Mutating a minibinder against a Methylophaga response regulator

The target is a response regulator transcription factor from an unclassified Methylophaga, possibly just one domain of it.

Target sequence: MINVCLVGSDIKKELALLQSQHNITTNALYDSSFEILLEAIAKSKPDVLVISDRTDELSADELCFYVNLRSPHTKTIIITDKPATYEQLKLSAFTCRGFVAYEQRHAIVRAVRVVHDGEAWIPRKLVTDVLDHLAKEEKRQNLIKS

Starting binder: SEIKRIAKELAKVVIQVASSEAQRKLFKTKKGRKRFAFFLASIMEDLGASSISSMISIIEELIEQLKSLGNEVLDFAVEVLEEILARLKEAQ

Modelled complex:
Amino acid sequence: MINVCLVGSDIKKELALLQSQHNITTNALYDSSFEILLEAIAKSKPDVLVISDRTDELSADELCFYVNLRSPHTKTIIITDKPATYEQLKLSAFTCRGFVAYEQRHAIVRAVRVVHDGEAWIPRKLVTDVLDHLAKEEKRQNLIKS
Amino acid sequence: SEIKRIAKELAKVVIQVASSEAQRKLFKTKKGRKRFAFFLASIMEDLGASSISSMISIIEELIEQLKSLGNEVLDFAVEVLEEILARLKEAQ
């Protein structure tokens, strides 16, 4: 049983897809303030949090970061039109485990299952970017130590 | 003491949040500062401190602990905490 919390203003398609699934329960939090959302998530401690990133009122990066501090076992997926970038991962302190484009909303069920299983749902290019940054940092540290 | 224990736990969280690039953006707005205050209150409640009086004592201890570190990076966080402290004392 996977407990999924969905937040944001444009999540009806994702909700419908997830509700149709065996062993997935859903809780959608519409039109709530950041404070109400964070407290509800911190108390319910869902397995997966799905955040729609289409409103200026709710920063998905900010919510993801605070959720990680209040509910560290919760895995977070952001649905967004913005490119999934290394800088975006850095802003969330690498706590976001999935990025789903709105044109690929049909993949949300698979993304939830993959992320719940401890894997990431991020583009291969982003994985390469992370590895390159880590490799560059490793080389810098070795030069300082030598 | 219980106040010192909770303040020590909050110090770890404040240092983590203060070092985040997202943190700098949050402190630029009143909305972000209010969200940070709510976050701290929620953590204090989770750790067993739910009265305004106990929250005041914990934040006073927290500010003292952060200042004792002598790290200029934390100065802005201390400023925000002092603002939160003043608001809690008004509500008392």
């Amino acid at each position: 049983m996977i407990n999924v919390c969905l937040v944001g203003s444009d999540i009806k398609k994702e909700l419908a897809l997830l509700q149709s699934q065996h062993n997935i329960t859903t809780n959608a939090l519409y039109d709530s303030s950041f404070e109400i959302l964070l407290e509800a998530i911190a108390k319910s401690k869902p397995d997966v949090l799905v955040i729609s990133d289409r409103t200026d009122e709710l920063s998905a990066d900010e919510l993801c970061f605070y959720v990680n501090l209040r509910s560290p076992h919760t895995k977070t997926i952001i649905i967004t039109d913005k490119p999934a970038t290394y800088e975006q991962l850095k802003l969330s302190a690498f706590t976001c485990r999935g990025f789903v484009a709105y044109e690929q909303r049909h993949a949300i069920v698979r993304a939830v299952r993959v992320v719940h299983d401890g894997e990431a749902w991020i583009p291969r290019k982003l994985v390469t970017d992370v590895l390159d940054h880590l490799a560059k940092e490793e080389k810098r540290q070795n030069l300082i130590k030598s | 003491s219980e106040i010192k224990r909770i303040a020590k736990e909050l110090a770890k969280v404040v240092i983590q949040v203060a070092s985040s690039e997202a943190q700098r953006k949050l402190f630029k707005t009143k909305k972000g500062r209010k969200r940070f205050a709510f976050f701290l209150a929620s953590i204090m409640e989770d750790l067993g401190a739910s009265s305004i009086s106990s929250m005041i004592s914990i934040i006073e201890e927290l500010i003292e602990q952060l200042k004792s570190l002598g790290n200029e990076v934390l100065d802005f966080a201390v400023e925000v905490l002092e603002e939160i402290l003043a608001r809690l004392k008004e509500a008392q």

All structures and binding effects described here come from prediction, and none has been measured.

1. The first candidate changes binder lysine 12 to serine and phenylalanine 27 to leucine, in the first and second helices. Neither original residue keeps a steady contact with the target. Predicted affinity is higher, so this becomes the reference, the best design so far and the base for further mutations. The new side chains make no lasting contact either, but binder Gln16 now rests against target Leu69. The effect may be indirect, and the two mutations cannot be credited separately.

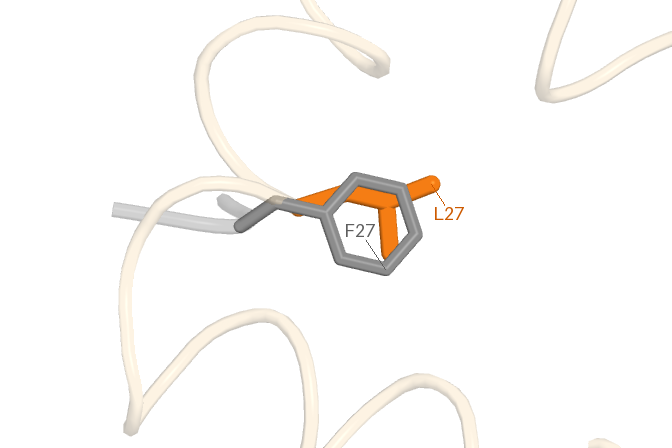
Phenylalanine 27 to leucine, with the old side chain in gray and the new one in orange; target residues, blue in these close-ups, are too distant to appear here. Only one of the repeated predictions is pictured each time, with dashes for its possible hydrogen bonds; the text goes by what most predictions agree on, which may be fewer bonds.

2. Arginine 35, in the binder's third helix, goes to leucine. The arginine lies against target Phe34 and Glu62, forms a salt bridge with Glu62 and hydrogen-bonds to the backbone of Glu57. The mutation is computed to be strongly unfavorable. Leucine keeps only the Phe34 contact, and although binder Gln23 picks up target Tyr66, binder Glu21 loses its salt bridge to target Lys90. Beside an acidic residue, a purely hydrocarbon side chain is probably a poor substitute for a positive one.

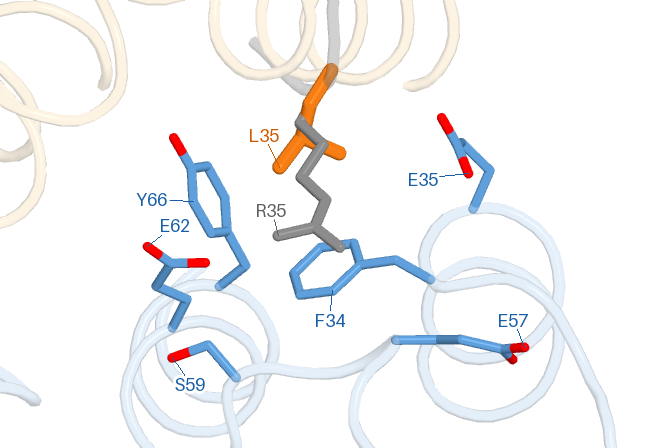
Arginine 35 to leucine, with target Phe34, Glu57, Glu62 and their neighbors.

3. This candidate pairs arginine 35 to methionine with phenylalanine 38 to tyrosine. The arginine grips the target around Phe34 and Glu62, while the phenylalanine lies across target Glu35 and Glu39. The result is far inferior by the score. Methionine reaches both Phe34 and Glu62 but makes no salt bridge or hydrogen bond, and tyrosine touches only Glu35. The missing charge is again a plausible cause, though the tyrosine may share the blame.

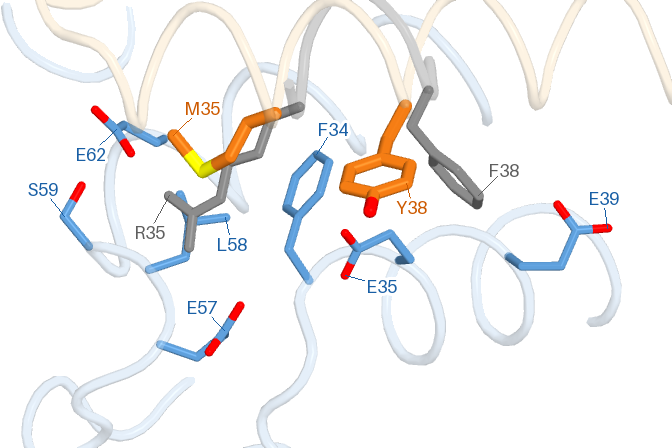
Arginine 35 to methionine and phenylalanine 38 to tyrosine, near target Phe34, Glu35, Glu39 and Glu62.

4. Valine 17, which sits against target Phe65 from the binder's first helix, becomes glycine. Predicted affinity is much lower. Glycine hardly reaches Phe65, and a new contact between binder Phe36 and target Tyr66 does not compensate. Removing the side chain likely leaves a hydrophobic surface poorly covered, and glycine may also loosen the helix.

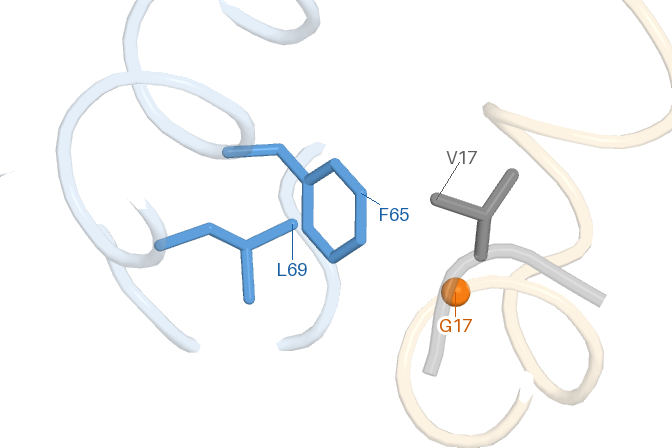
Valine 17 to glycine, beside target Phe65 and Leu69.

5. Phenylalanine 38, the ring spanning target Glu35 and Glu39, changes to histidine. This is computed to be unfavorable. Histidine keeps Glu35 but not Glu39, and binder Ser42 loses its hydrogen bond to Glu39 as well, even as binder Arg35 gains a salt bridge to target Glu35. Glutamates have hydrocarbon stems, which the larger, less polar phenyl ring may cover better.

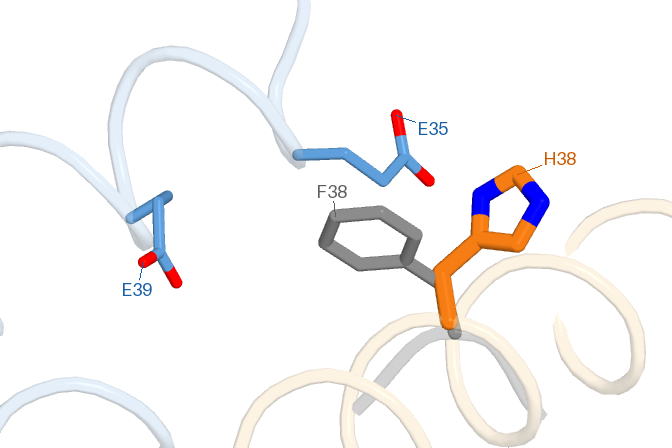
Histidine in place of phenylalanine 38, with target Glu35 and Glu39.

6. Next come glutamate 21 to aspartate and phenylalanine 39 to aspartate. In the reference, binder Glu21 pairs with target Lys90, and binder Phe39 nestles among target Tyr66, Leu69 and Arg70. By the score, the candidate is far inferior. The prediction cannot place the binder with confidence, so there are no new contacts to interpret. Putting a small charged group where a ring met a largely hydrophobic patch is the likelier problem, but shortening residue 21 could contribute.

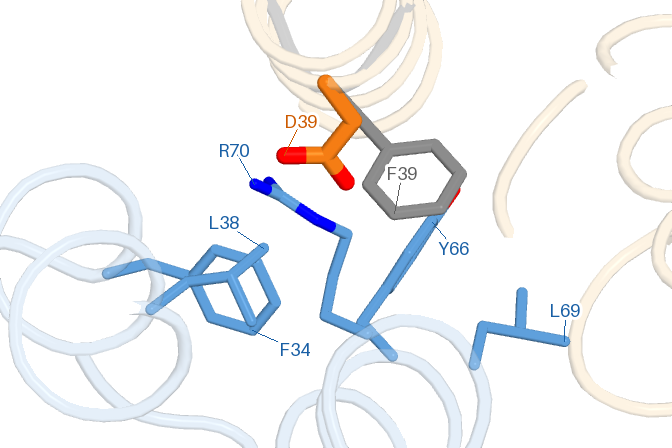
Phenylalanine 39 to aspartate, overlaid on the reference's pose, with target Tyr66, Leu69, Arg70 and nearby residues.

7. Valine 13 goes to proline and serine 42 to threonine. The valine only grazes target Leu69, and the serine hydrogen-bonds to target Glu39. Predicted affinity is lower, and the binder shifts on the target. Proline settles against Leu69, while threonine just brushes Glu39 and Arg70 without the hydrogen bond. Other contacts rearrange, and binder Glu21 parts from target Lys90. Proline may distort the first helix, or threonine may fit awkwardly; this pair cannot tell us which.

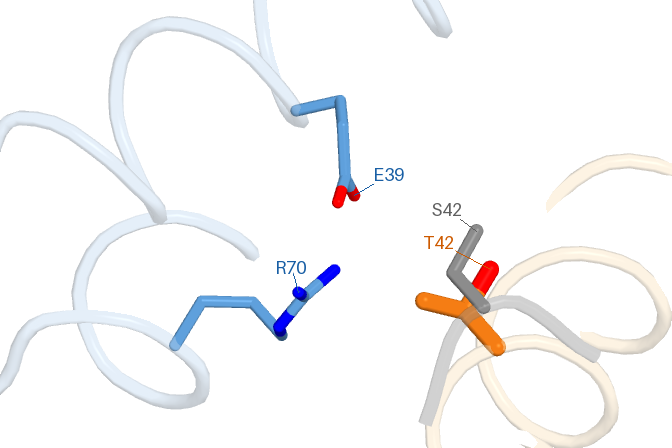
Serine 42 to threonine, near target Glu39 and Arg70.

8. Isoleucine 43, in the third helix, leans on target Arg70 and is mutated to tyrosine. The change is computed to be favorable, and the candidate becomes the reference. Tyrosine also lies against Arg70, and binder Val13 now sits properly on target Leu69, although binder Arg35 gives up its hydrogen bond to the target's Glu57 backbone. An aromatic ring offers a broad face to arginine's flat, charged end, which may explain the gain.

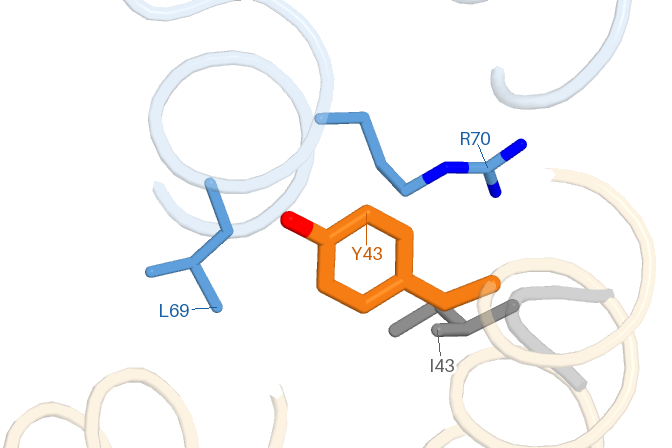
Isoleucine 43 to tyrosine, with target Leu69 and Arg70.

9. Two mutations arrive together: valine 17 to isoleucine, at the contact with target Phe65, and tyrosine 43 to threonine, at the contact with target Arg70. Predicted affinity is essentially unchanged, and the reference stays. Isoleucine holds on to Phe65, threonine scarcely meets Arg70, and binder Arg35 moves its hydrogen bond from target Ser59 to the Glu57 backbone. A gain at 17 could be offsetting a loss at 43, but neither mutation is isolated here.

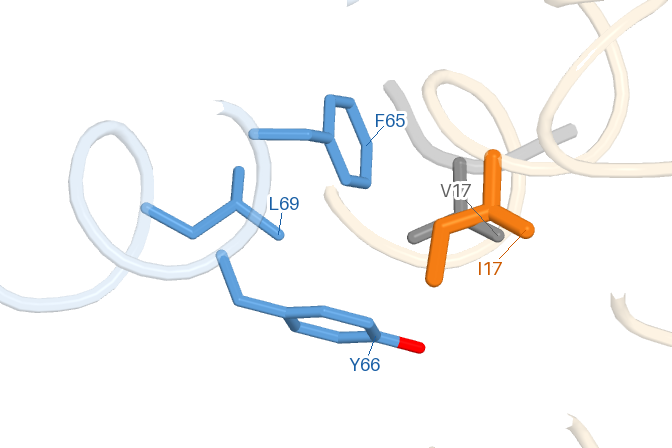
Valine 17 to isoleucine, facing target Phe65, Tyr66 and Leu69.

10. Valine 13, now resting on target Leu69, becomes phenylalanine. Predicted affinity comes out much lower. The ring reaches both Phe65 and Leu69, yet elsewhere binder Glu21 loses its salt bridge to target Lys90 and binder Arg35 its hydrogen bond to target Ser59. The extra bulk may nudge the binder out of its best fit, so that touching more here costs contacts farther away.

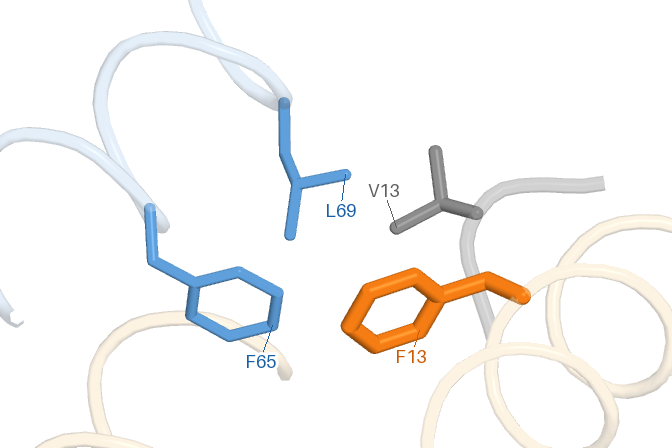
Phenylalanine replacing valine 13, next to target Phe65 and Leu69.

11. This candidate combines leucine 26 to phenylalanine with arginine 35 to lysine. The leucine, in the second helix, touches target Glu62; the arginine contacts target Phe34, hydrogen-bonds to Ser59 and pairs with Glu62. The combination is inferior by the score. Phenylalanine stays on Glu62, and lysine keeps Phe34 and the salt bridge but not the Ser59 bond. Binder Gln23 also loses its hydrogen bond to the backbone of target Leu91. Either mutation could be responsible.

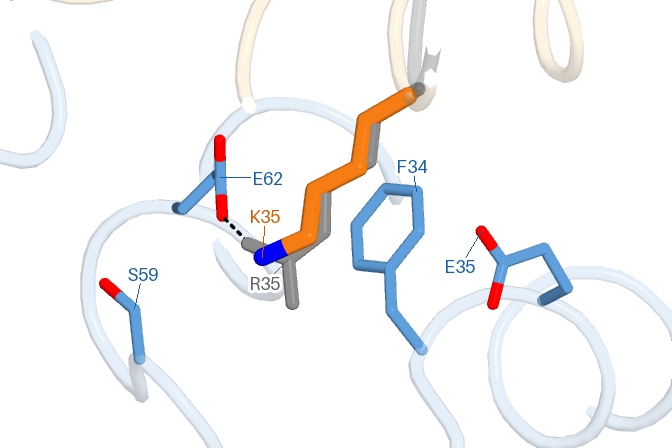
Arginine 35 to lysine, among target Phe34, Glu35, Ser59 and Glu62.

12. Alanine 22, a second-helix residue against target Leu91, is mutated to methionine. The computed effect is unfavorable. Methionine still touches Leu91, but hydrogen bonds disappear between binder Gln23 and the Leu91 backbone and between binder Arg35 and target Ser59. A long side chain probably holds the helix away from a surface that alanine lets it approach.

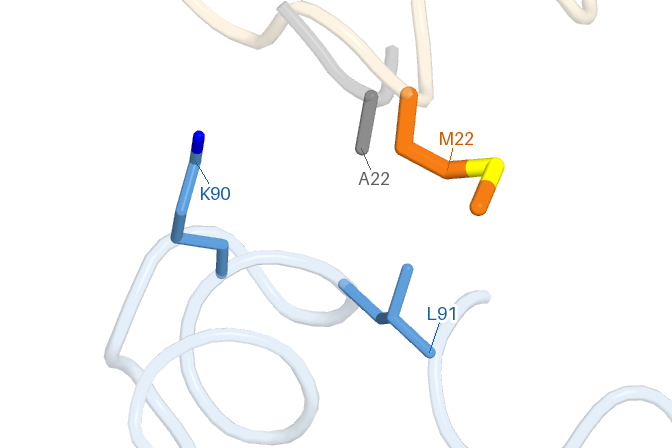
Alanine 22 to methionine, beside target Lys90 and Leu91.

13. Leucine 26 to phenylalanine now appears alone, again replacing the side chain that touches target Glu62. Predicted affinity is lower. The ring keeps that contact and binder Ser42 gains a hydrogen bond to target Arg70, so the contacts do not explain the drop. The result does suggest that this mutation could account for much of candidate 11's loss, leaving the effect of lysine at 35 uncertain.

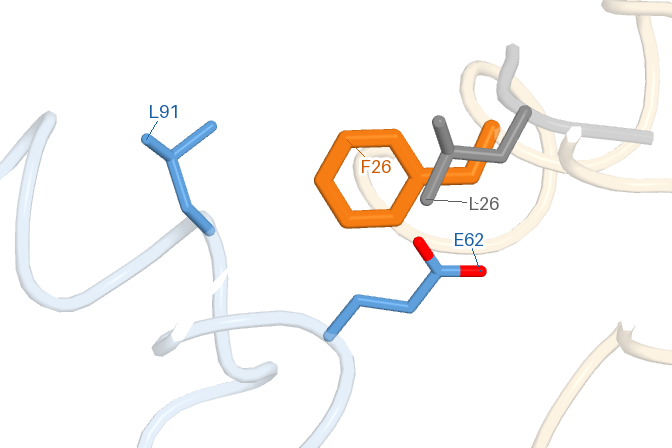
Leucine 26 to phenylalanine, with target Glu62 and Leu91.

14. Glutamine 16, lying against target Leu69 from the first helix, changes to lysine. The candidate is superior by the score and takes over as the reference. Lysine touches the same leucine and forms no new salt bridge, so the contacts offer no clear reason. Its hydrocarbon stem might suit Leu69, or its charge might complement the target's acidic residues from a distance.

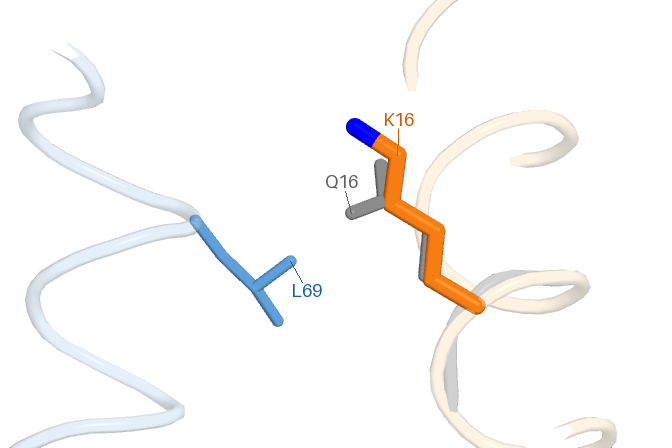
Glutamine 16 to lysine, alongside target Leu69.

15. Phenylalanine 38, still bridging target Glu35 and Glu39, goes to glutamate. The mutation is computed to be unfavorable. The new side chain touches only Glu35, bringing negative charges close together. Repulsion probably adds to the cost of losing Glu39, a contact that tyrosine and histidine also failed to keep.

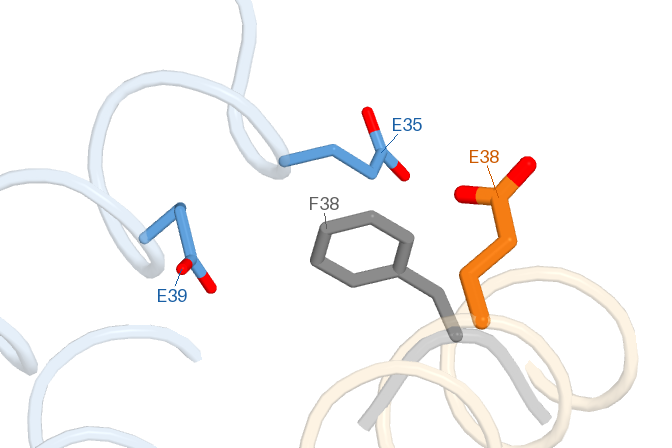
Glutamate in place of phenylalanine 38, with target Glu35 and Glu39.

16. Leucine 26, next to target Glu62, becomes lysine. Predicted affinity stays about level, and the mutation is not carried forward. Lysine preserves the contact and adds a salt bridge to Glu62. The cost of stripping water from the charges may cancel their attraction, especially since binder Arg35 already pairs with this glutamate.

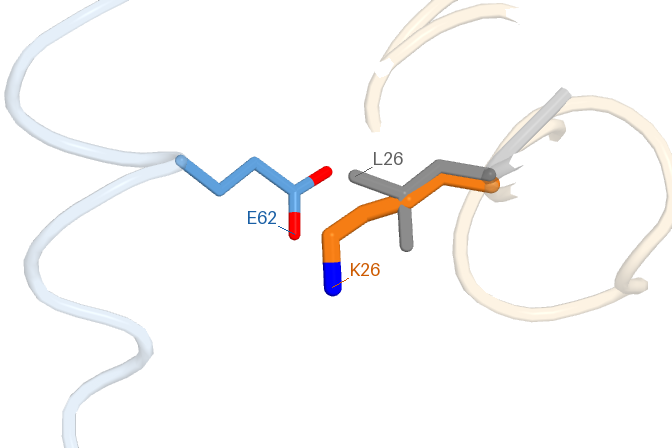
Leucine 26 to lysine, near target Glu62.

The best design overall is candidate 14, which carries lysine 12 to serine, glutamine 16 to lysine, phenylalanine 27 to leucine and isoleucine 43 to tyrosine. It is far superior to the starting binder by the score, and its interface is predicted with confidence.

Final binder: SEIKRIAKELASVVIKVASSEAQRKLLKTKKGRKRFAFFLASYMEDLGASSISSMISIIEELIEQLKSLGNEVLDFAVEVLEEILARLKEAQ

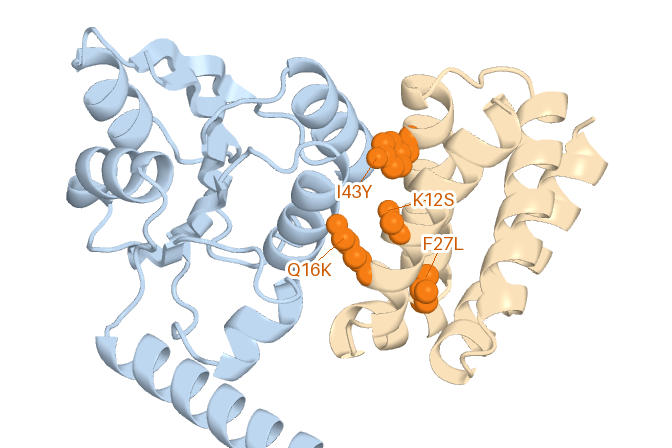
The final complex, with the target in pale blue, the binder in pale orange and the side chains that differ from the start as orange spheres.

So what does this target want? The predictions favor hydrophobic cover for its Phe65, Tyr66 and Leu69, supplied by binder Val13, Val17 and Phe39, with lysine preferred over glutamine at 16. At target Arg70 they favor tyrosine over isoleucine at binder position 43, alongside the salt bridge from binder Asp46, which was never varied.

On the acidic side, the predictions favor a long, positive side chain at binder position 35, where arginine meets target Phe34, Ser59 and Glu62. Phenylalanine at 38 spans target Glu35 and Glu39, with binder Ser42 hydrogen-bonding to the latter. Position 26 accepts leucine or lysine. A small residue at 22 appears to let binder Gln23 reach the backbone of target Leu91, while binder Glu21 pairs with target Lys90.

The predictions argue against extra bulk at binder positions 13, 22 and 26, glycine at 17, an uncharged side chain at 35, and histidine or glutamate at 38. Proline at 13 and aspartate at 39 are also suspect, though each appeared only with a second mutation.